Biochemist: The target is a DUF1854 domain-containing protein from unclassified Limnohabitans: MTQLMNFQFDQGSSGRWFYVSAEGRQHDNVLAVRSFPVAAPEEGIAIVDVDGKELLWISHLNLLTEALRANILKAMAQREFMPQILKLYGVSGFVAPSTWDIETDRGRTKLLLKGEEDIRRLSGTVLLVTDGHGVQFLIRDLAQMDRHSRKLLDRFL

The starting design is a 65-residue minibinder: MTEEELEELLEEYVRDPSLRRQIRRLFRRGILTSEMAEDIFIRYAAFPPDANEEFYRRVGERLER

Predicted starting complex, target first:
Amino acid sequence: MTQLMNFQFDQGSSGRWFYVSAEGRQHDNVLAVRSFPVAAPEEGIAIVDVDGKELLWISHLNLLTEALRANILKAMAQREFMPQILKLYGVSGFVAPSTWDIETDRGRTKLLLKGEEDIRRLSGTVLLVTDGHGVQFLIRDLAQMDRHSRKLLDRFL
Amino acid sequence: MTEEELEELLEEYVRDPSLRRQIRRLFRRGILTSEMAEDIFIRYAAFPPDANEEFYRRVGERLER
């Protein structure tokens, strides 16, 4: 028998989130954070305060009522702006600064690469690319990229 | 992810030696998968390490239960 979690998580008039524990204690200016946004997006979610202190651990989204789940998802989506690059259509040049025409899970867009130092290899297959506006773009798996995208990327690696 | 790649990322991103040891232990035991480890380092690369250290210490404690 799965018991649903009992707490309140709502957006105030300022647009900021607050959390009320099952005991009735209210915490303002809270965030909902995924531990593993890609590997396990529905597991290991924490409500934290502004200092990063954990206020509540949610082991899985299925422990929440539909209303709570919707609010938690909304709060996380408002903070998550790490688009995943699915494809490179083209680049303006192979010497930075270079504008990349890319497909992402958030739609097609252009990425301004100011310098090669903004490409960070996290593993043999994972790249993090910071654009000129500070947006973090993720290549989750280089091995799964199509041949054209790989050919373009290789010129910068 | 290889163990060698994990060590490079731990040295670069994770400041707390005890957290490095915990992450390494969880990875060697197969509890922390390569994809989970990648998620951790994506967060470290995108955000300041102070907030990440305490957060992932607690995540690690939960994973060991």
């Amino acid at each position: 028998m799965t018991q649903l979690m009992n707490f309140q998580f709502d957006q105030g008039s300022s647009g900021r989130w607050f959390y009320v524990s099952a005991e009735g204690r209210q915490h303002d200016n809270v965030l909902a954070v995924r531990s593993f946004p890609v590997a396990a997006p529905e597991e290991g979610i924490a409500i934290v305060d502004v200092d990063g202190k954990e206020l509540l651990w949610i082991s899985h989204l299925n422990l929440l009522t539909e209303a709570l789940r919707a609010n938690i998802l909304k709060a996380m989506a408002q903070r998550e702006f790490m688009p995943q690059i699915l494809k490179l259509y083209g680049v303006s040049g192979f010497v930075a600064p270079s504008t990349w025409d890319i497909e992402t899970d958030r739609g097609r867009t252009k990425l301004l690469l100011k310098g090669e130092e903004d490409i960070r290899r996290l593993s043999g297959t994972v790249l993090l690319v910071t654009d000129g506006h500070g947006v973090q773009f993720l290549i989750r798996d280089l091995a799964q990229m199509d041949r054209h995208s790989r050919k373009l990327l290789d010129r910068f690696l | 992810m290889t163990e060698e790649e994990l060590e490079e990322l731990l040295e670069e991103y994770v400041r707390d030696p005890s957290l490095r040891r915990q992450i390494r232990r969880l990875f060697r035991r197969g509890i922390l998968t390569s994809e989970m480890a990648e998620d951790i380092f994506i967060r470290y690369a995108a955000f300041p390490p102070d907030a990440n250290e305490e957060f992932y210490r607690r995540v690690g404690e939960r994973l060991e239960r």

How does it sit?

Structural biologist: Helix 1 lies by the target's R120 and L122, helix 3 crosses its F36 to A39 loop and reaches R140, and helix 4 covers its V33, S35, E54 and W57. All structures and effects on binding here are computed, not measured.

Biochemist: For the first step, would the binder changes D39W and L63Q tighten or loosen the grip?

Structural biologist: Loosen it greatly, the predictions say. D39 hydrogen-bonds to the backbone of target V38 and A39 and pairs with R140, while L63 touches target F36. Tryptophan cannot replace that carboxylate and glutamine is less greasy, so either could explain why no reliable pose emerges.

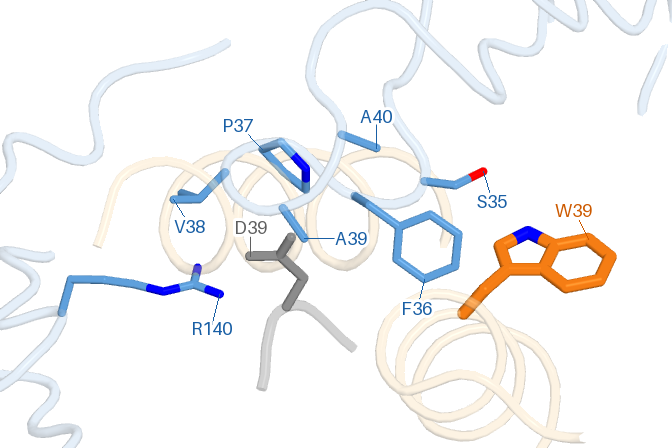
D39W laid onto the earlier pose near target V38, A39 and R140, with the old side chain gray, the new orange and target residues blue. The close-ups each come from a single predicted structure, whose polar contacts are dashed; the text counts only contacts that most of the models share.

Biochemist: What does Y56P do to the strength of the complex?

Structural biologist: It is predicted to weaken it severely, leaving the placement uncertain. Y56 rests against target S35 and hydrogen-bonds to its backbone. Proline offers no such bond and may also distort helix 4.

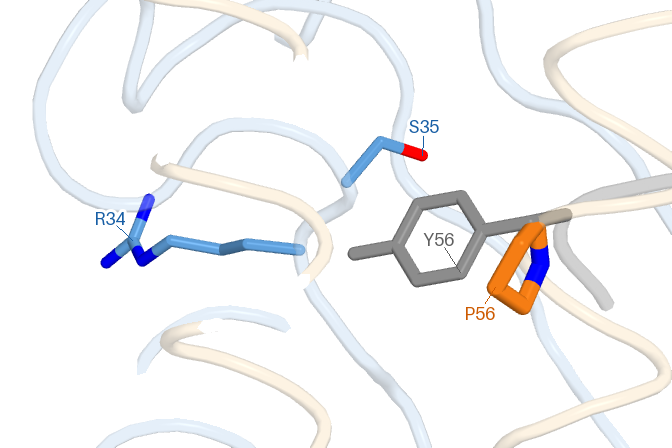
Y56P beside target R34 and S35.

Biochemist: How does binding shift, if at all, with L9D and D39W?

Structural biologist: Predicted binding shifts far downward, with no dependable pose. L9 touches target L122, an unlikely partner for a charged aspartate. D39 again loses its carboxylate, though neither step isolates that change.

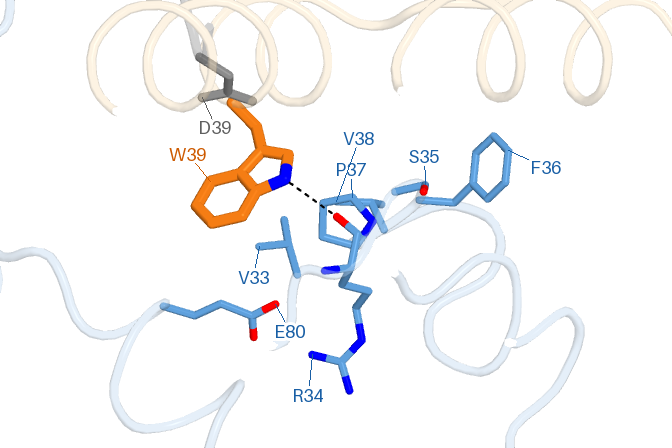
D39W near target F36, P37 and V38.

Biochemist: Would R58D with R62Y disrupt binding?

Structural biologist: Yes, badly, in the prediction, and the pose becomes unclear. Both arginines form salt bridges with target E54, and R62 also lies against W57. The changes remove both positive charges and introduce a negative one, which probably repels E54.

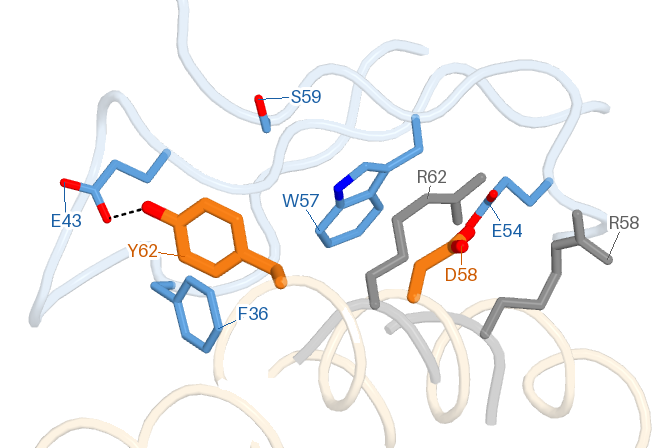
R58D and R62Y near target E54 and W57.

Biochemist: Would I40K with F55Y tighten or loosen the grip?

Structural biologist: The modelled grip is far looser, with no settled arrangement. I40 meets target F36, and F55 nestles among target V33, S35 and A46. A charge or a hydroxyl may be hard to bury in these spots.

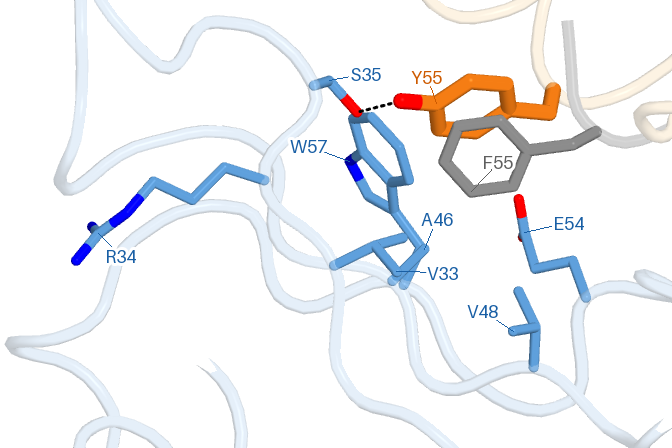
F55Y among target V33, S35 and A46.

Biochemist: What do E38A and I42Y do to the complex?

Structural biologist: They weaken it, by prediction, and its geometry becomes doubtful. E38 pairs with target R140 and touches V126, while I42 sits among target M82, L122, V126 and L138. Alanine drops the charge and tyrosine may crowd that hydrophobic patch.

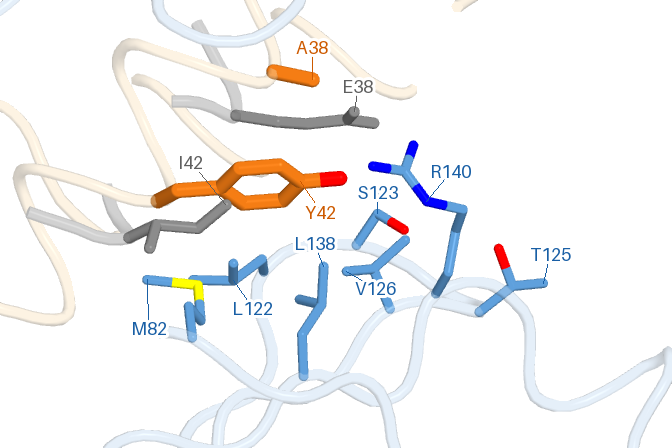
E38A and I42Y near target M82, L122, V126, L138 and R140.

Biochemist: How does binding shift with E38D?

Structural biologist: Upward, as computed, making this the running best. Aspartate keeps the charge on a shorter arm, but only grazes target S123, V126 and R140, where glutamate made a salt bridge. The contacts don't explain the gain.

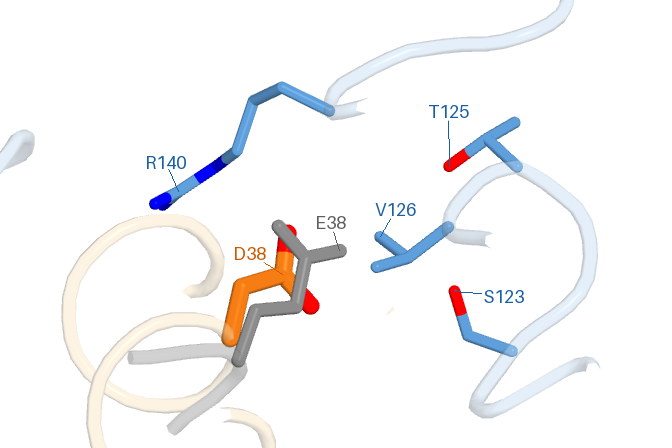
E38D near target S123, V126 and R140.

Biochemist: Would E12Y with D39S disrupt binding?

Structural biologist: Yes, severe disruption is predicted, with no trustworthy pose. The changes remove two salt bridges, from E12 to target R120 and from D39 to target R140. Every replacement of D39 so far fares poorly, but each has a companion change.

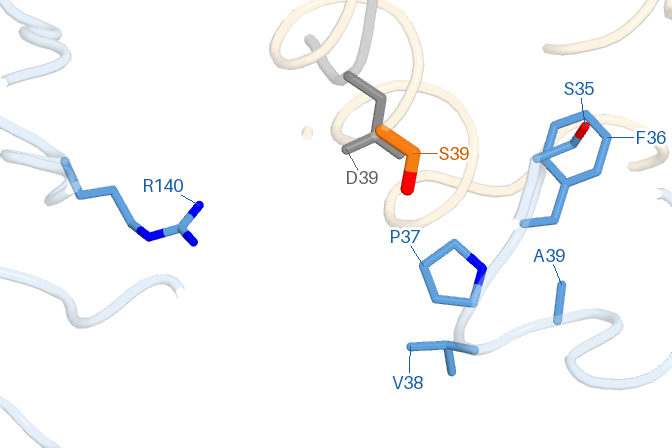
D39S beside target V38, A39 and R140.

Biochemist: Would R43K with A51I tighten or loosen the grip?

Structural biologist: They are expected to tighten it, and both join the running best. R43 only brushes target V33 and R34, whereas the shorter lysine hydrogen-bonds to the R34 backbone. Position 51 makes no lasting target contact either way. The new bond is a plausible cause, but isoleucine could help indirectly.

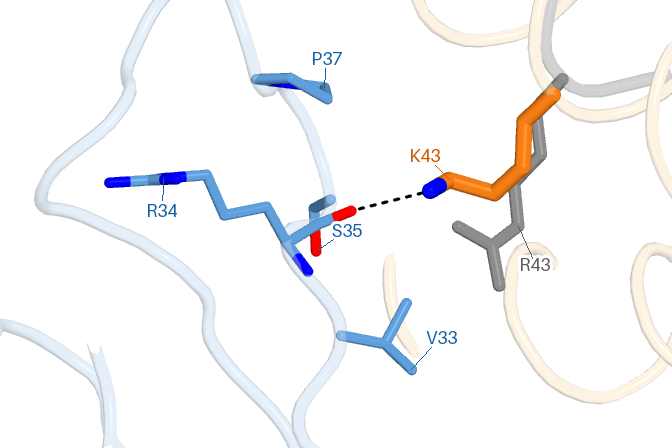
R43K beside target V33 and R34.

Biochemist: What does R62I do to the strength of the complex?

Structural biologist: It weakens the modelled complex drastically, and no clear placement remains. Isoleucine cannot pair with target E54 and may be too short to lie along W57. As a lone change, it suggests that losing R62 could suffice to explain the earlier result with R58D and R62Y.

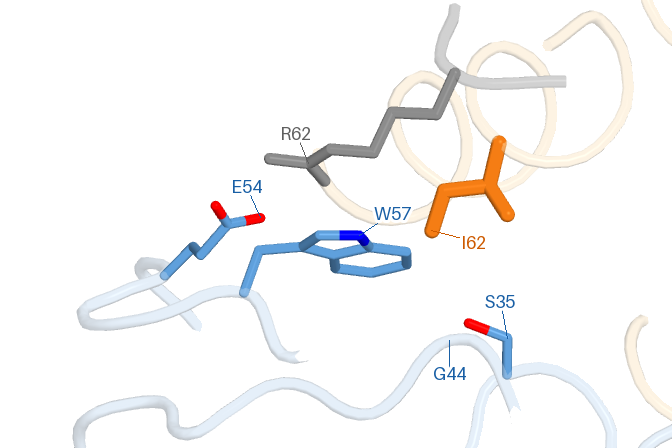
R62I laid onto the earlier pose near target E54 and W57.

Biochemist: How does binding shift with the binder's A45I and A46L?

Structural biologist: It shifts upward in the prediction, so both are carried forward. In helix 3, I45 keeps alanine's contact with target L122 and adds L128. L46 settles against target M82 and Q136, which alanine hardly reaches. The larger hydrophobic side chains probably fill spare room. Elsewhere, D38 gains a hydrogen bond to target S123, while I42 loses touch with target V126 and R140.

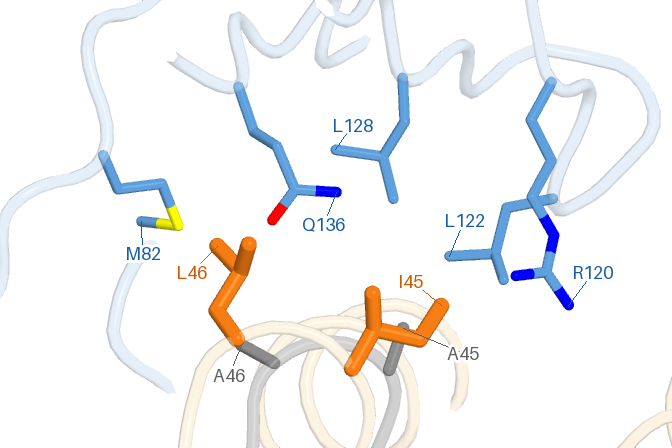
A45I and A46L against target M82, L122, L128 and Q136.

Biochemist: Would F47Y disrupt binding?

Structural biologist: Yes, predicted binding falls below the running best. This loop residue keeps its contact with target E80 and adds R79, while the binder's Y13 no longer leans on target R120. The local contacts give no clear reason for the decline.

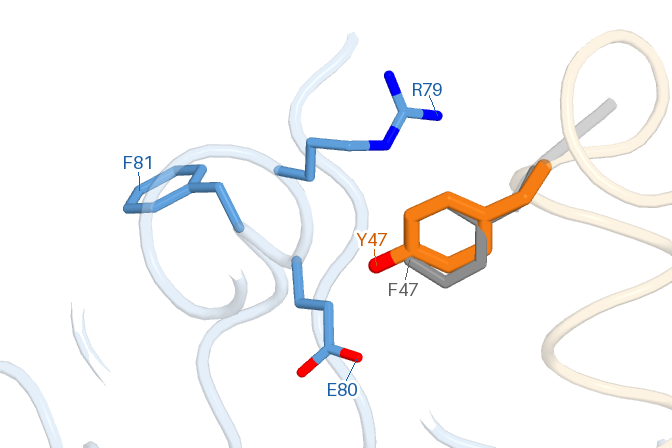
F47Y beside target R79 and E80.

Biochemist: Would the binder's M36F and F55W tighten or loosen the grip?

Structural biologist: Loosen it sharply, as modelled, leaving the pose unresolved. M36 touches target F36, and F55 is surrounded by target V33, R34, S35, A46 and W57. Either bulkier replacement could overfill its site.

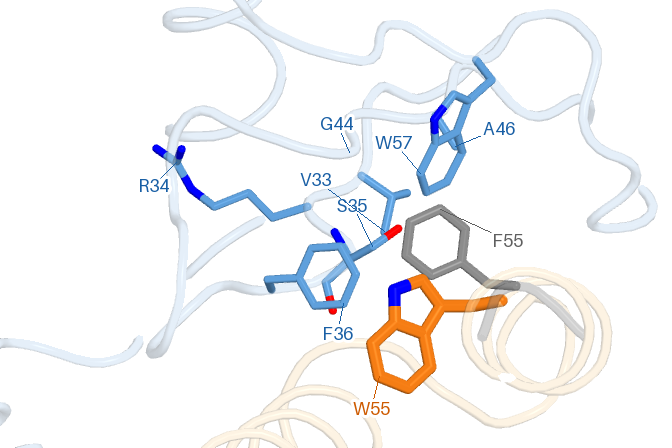
F55W among target V33, S35, A46 and W57.

Biochemist: What do E8R and F47Y together do to the complex?

Structural biologist: Nothing notable is predicted, so the running best stands. E8 has no stable target contact, while R8 hydrogen-bonds to the backbone of target L122 but approaches the like-charged R120. Y47 touches target V33 and R79 as well as E80. Since F47Y alone does worse, E8R may be compensating.

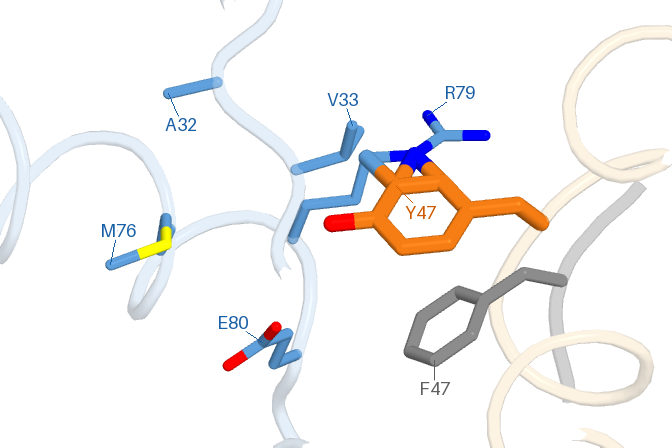
F47Y near target V33, R79 and E80.

Biochemist: How does binding shift with L32I?

Structural biologist: Computed binding hardly shifts, and leucine stays. Isoleucine gives up this loop position's contact with target F36, while new contacts appear elsewhere, including binder F47 with target V33. The lost contact may be dispensable, or offset by those gains.

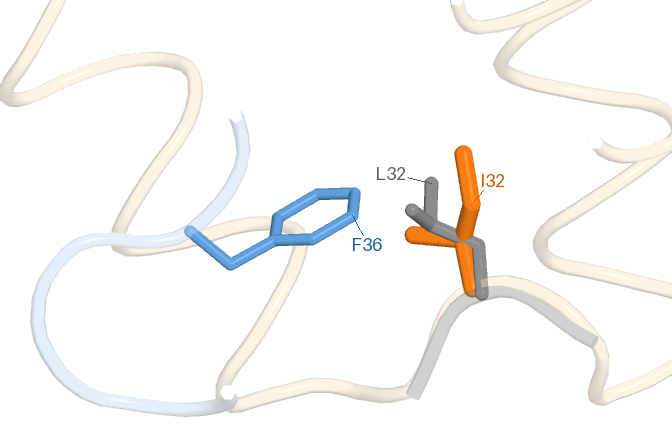
L32I near target F36.

Biochemist: Would D16S with M36E disrupt binding?

Structural biologist: Yes, heavily, in the prediction, and no convincing pose survives. D16 sits in a loop with no regular target contact. Replacing M36 puts a charge where methionine meets the ring of target F36, making it the likelier cause, though it isn't isolated.

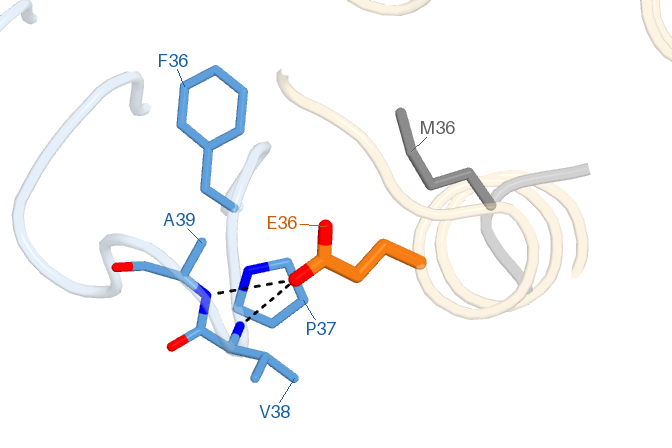
M36E beside target F36 to A39.

Biochemist: Would Y56H tighten or loosen the grip?

Structural biologist: It is predicted to loosen it. Histidine loses tyrosine's contact and backbone hydrogen bond with target S35, and the D38 salt bridge to target R140 also goes. The decline is milder than with proline on the starting design, but both suggest that tyrosine's reach and hydroxyl matter.

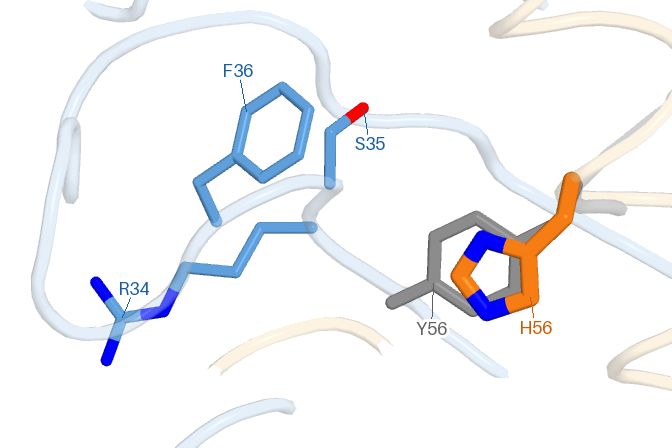
Y56H beside target R34, S35 and F36.

Biochemist: What does I42L do to the strength of the complex?

Structural biologist: It weakens the predicted complex greatly. Leucine still meets target L122 and L138 but loses M82, and D38 loses its salt bridge to target R140. The two side chains are isomers, so shape probably matters here as much as hydrophobicity.

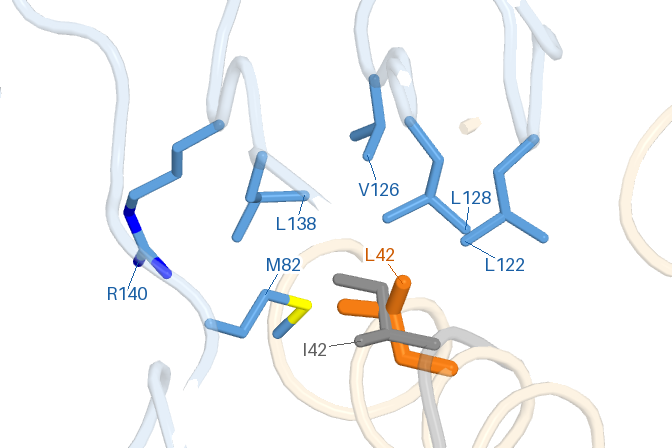
I42L among target M82, L122 and L138.

Biochemist: Which design is best overall?

Structural biologist: The one carrying E38D, R43K, A45I, A46L and A51I. It is predicted to bind far better than the start, with a well-defined interface. Its sequence is: MTEEELEELLEEYVRDPSLRRQIRRLFRRGILTSEMADDIFIKYILFPPDINEEFYRRVGERLER

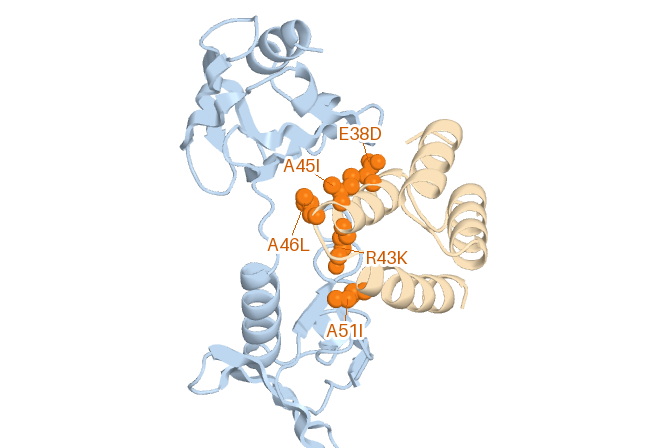
The final complex, with the target pale blue, the binder pale orange and the side chains that differ from the start as orange spheres.

Biochemist: So what does this target want from a binder?

Structural biologist: The predictions favor a closely fitted hydrophobic face on helix 3, with I42, I45 and L46 covering target M82, L122, L128 and L138. They favor R62 against target E54 and W57, Y56 bonding to the target's S35 backbone, and aspartate at 38 near target S123 and R140.

Paired changes suggest, less firmly, keeping D39 for the target's loop backbone and R140, E12 for target R120, and K43 for the target's R34 backbone. The same goes for M36 and I40 around target F36, and for F55 in its snug site.

The predictions argue against reshaping I42, removing the charge at 62 or replacing Y56 with proline or histidine. More tentatively, they disfavor charges on the hydrophobic contacts and extra bulk where the fit is already close.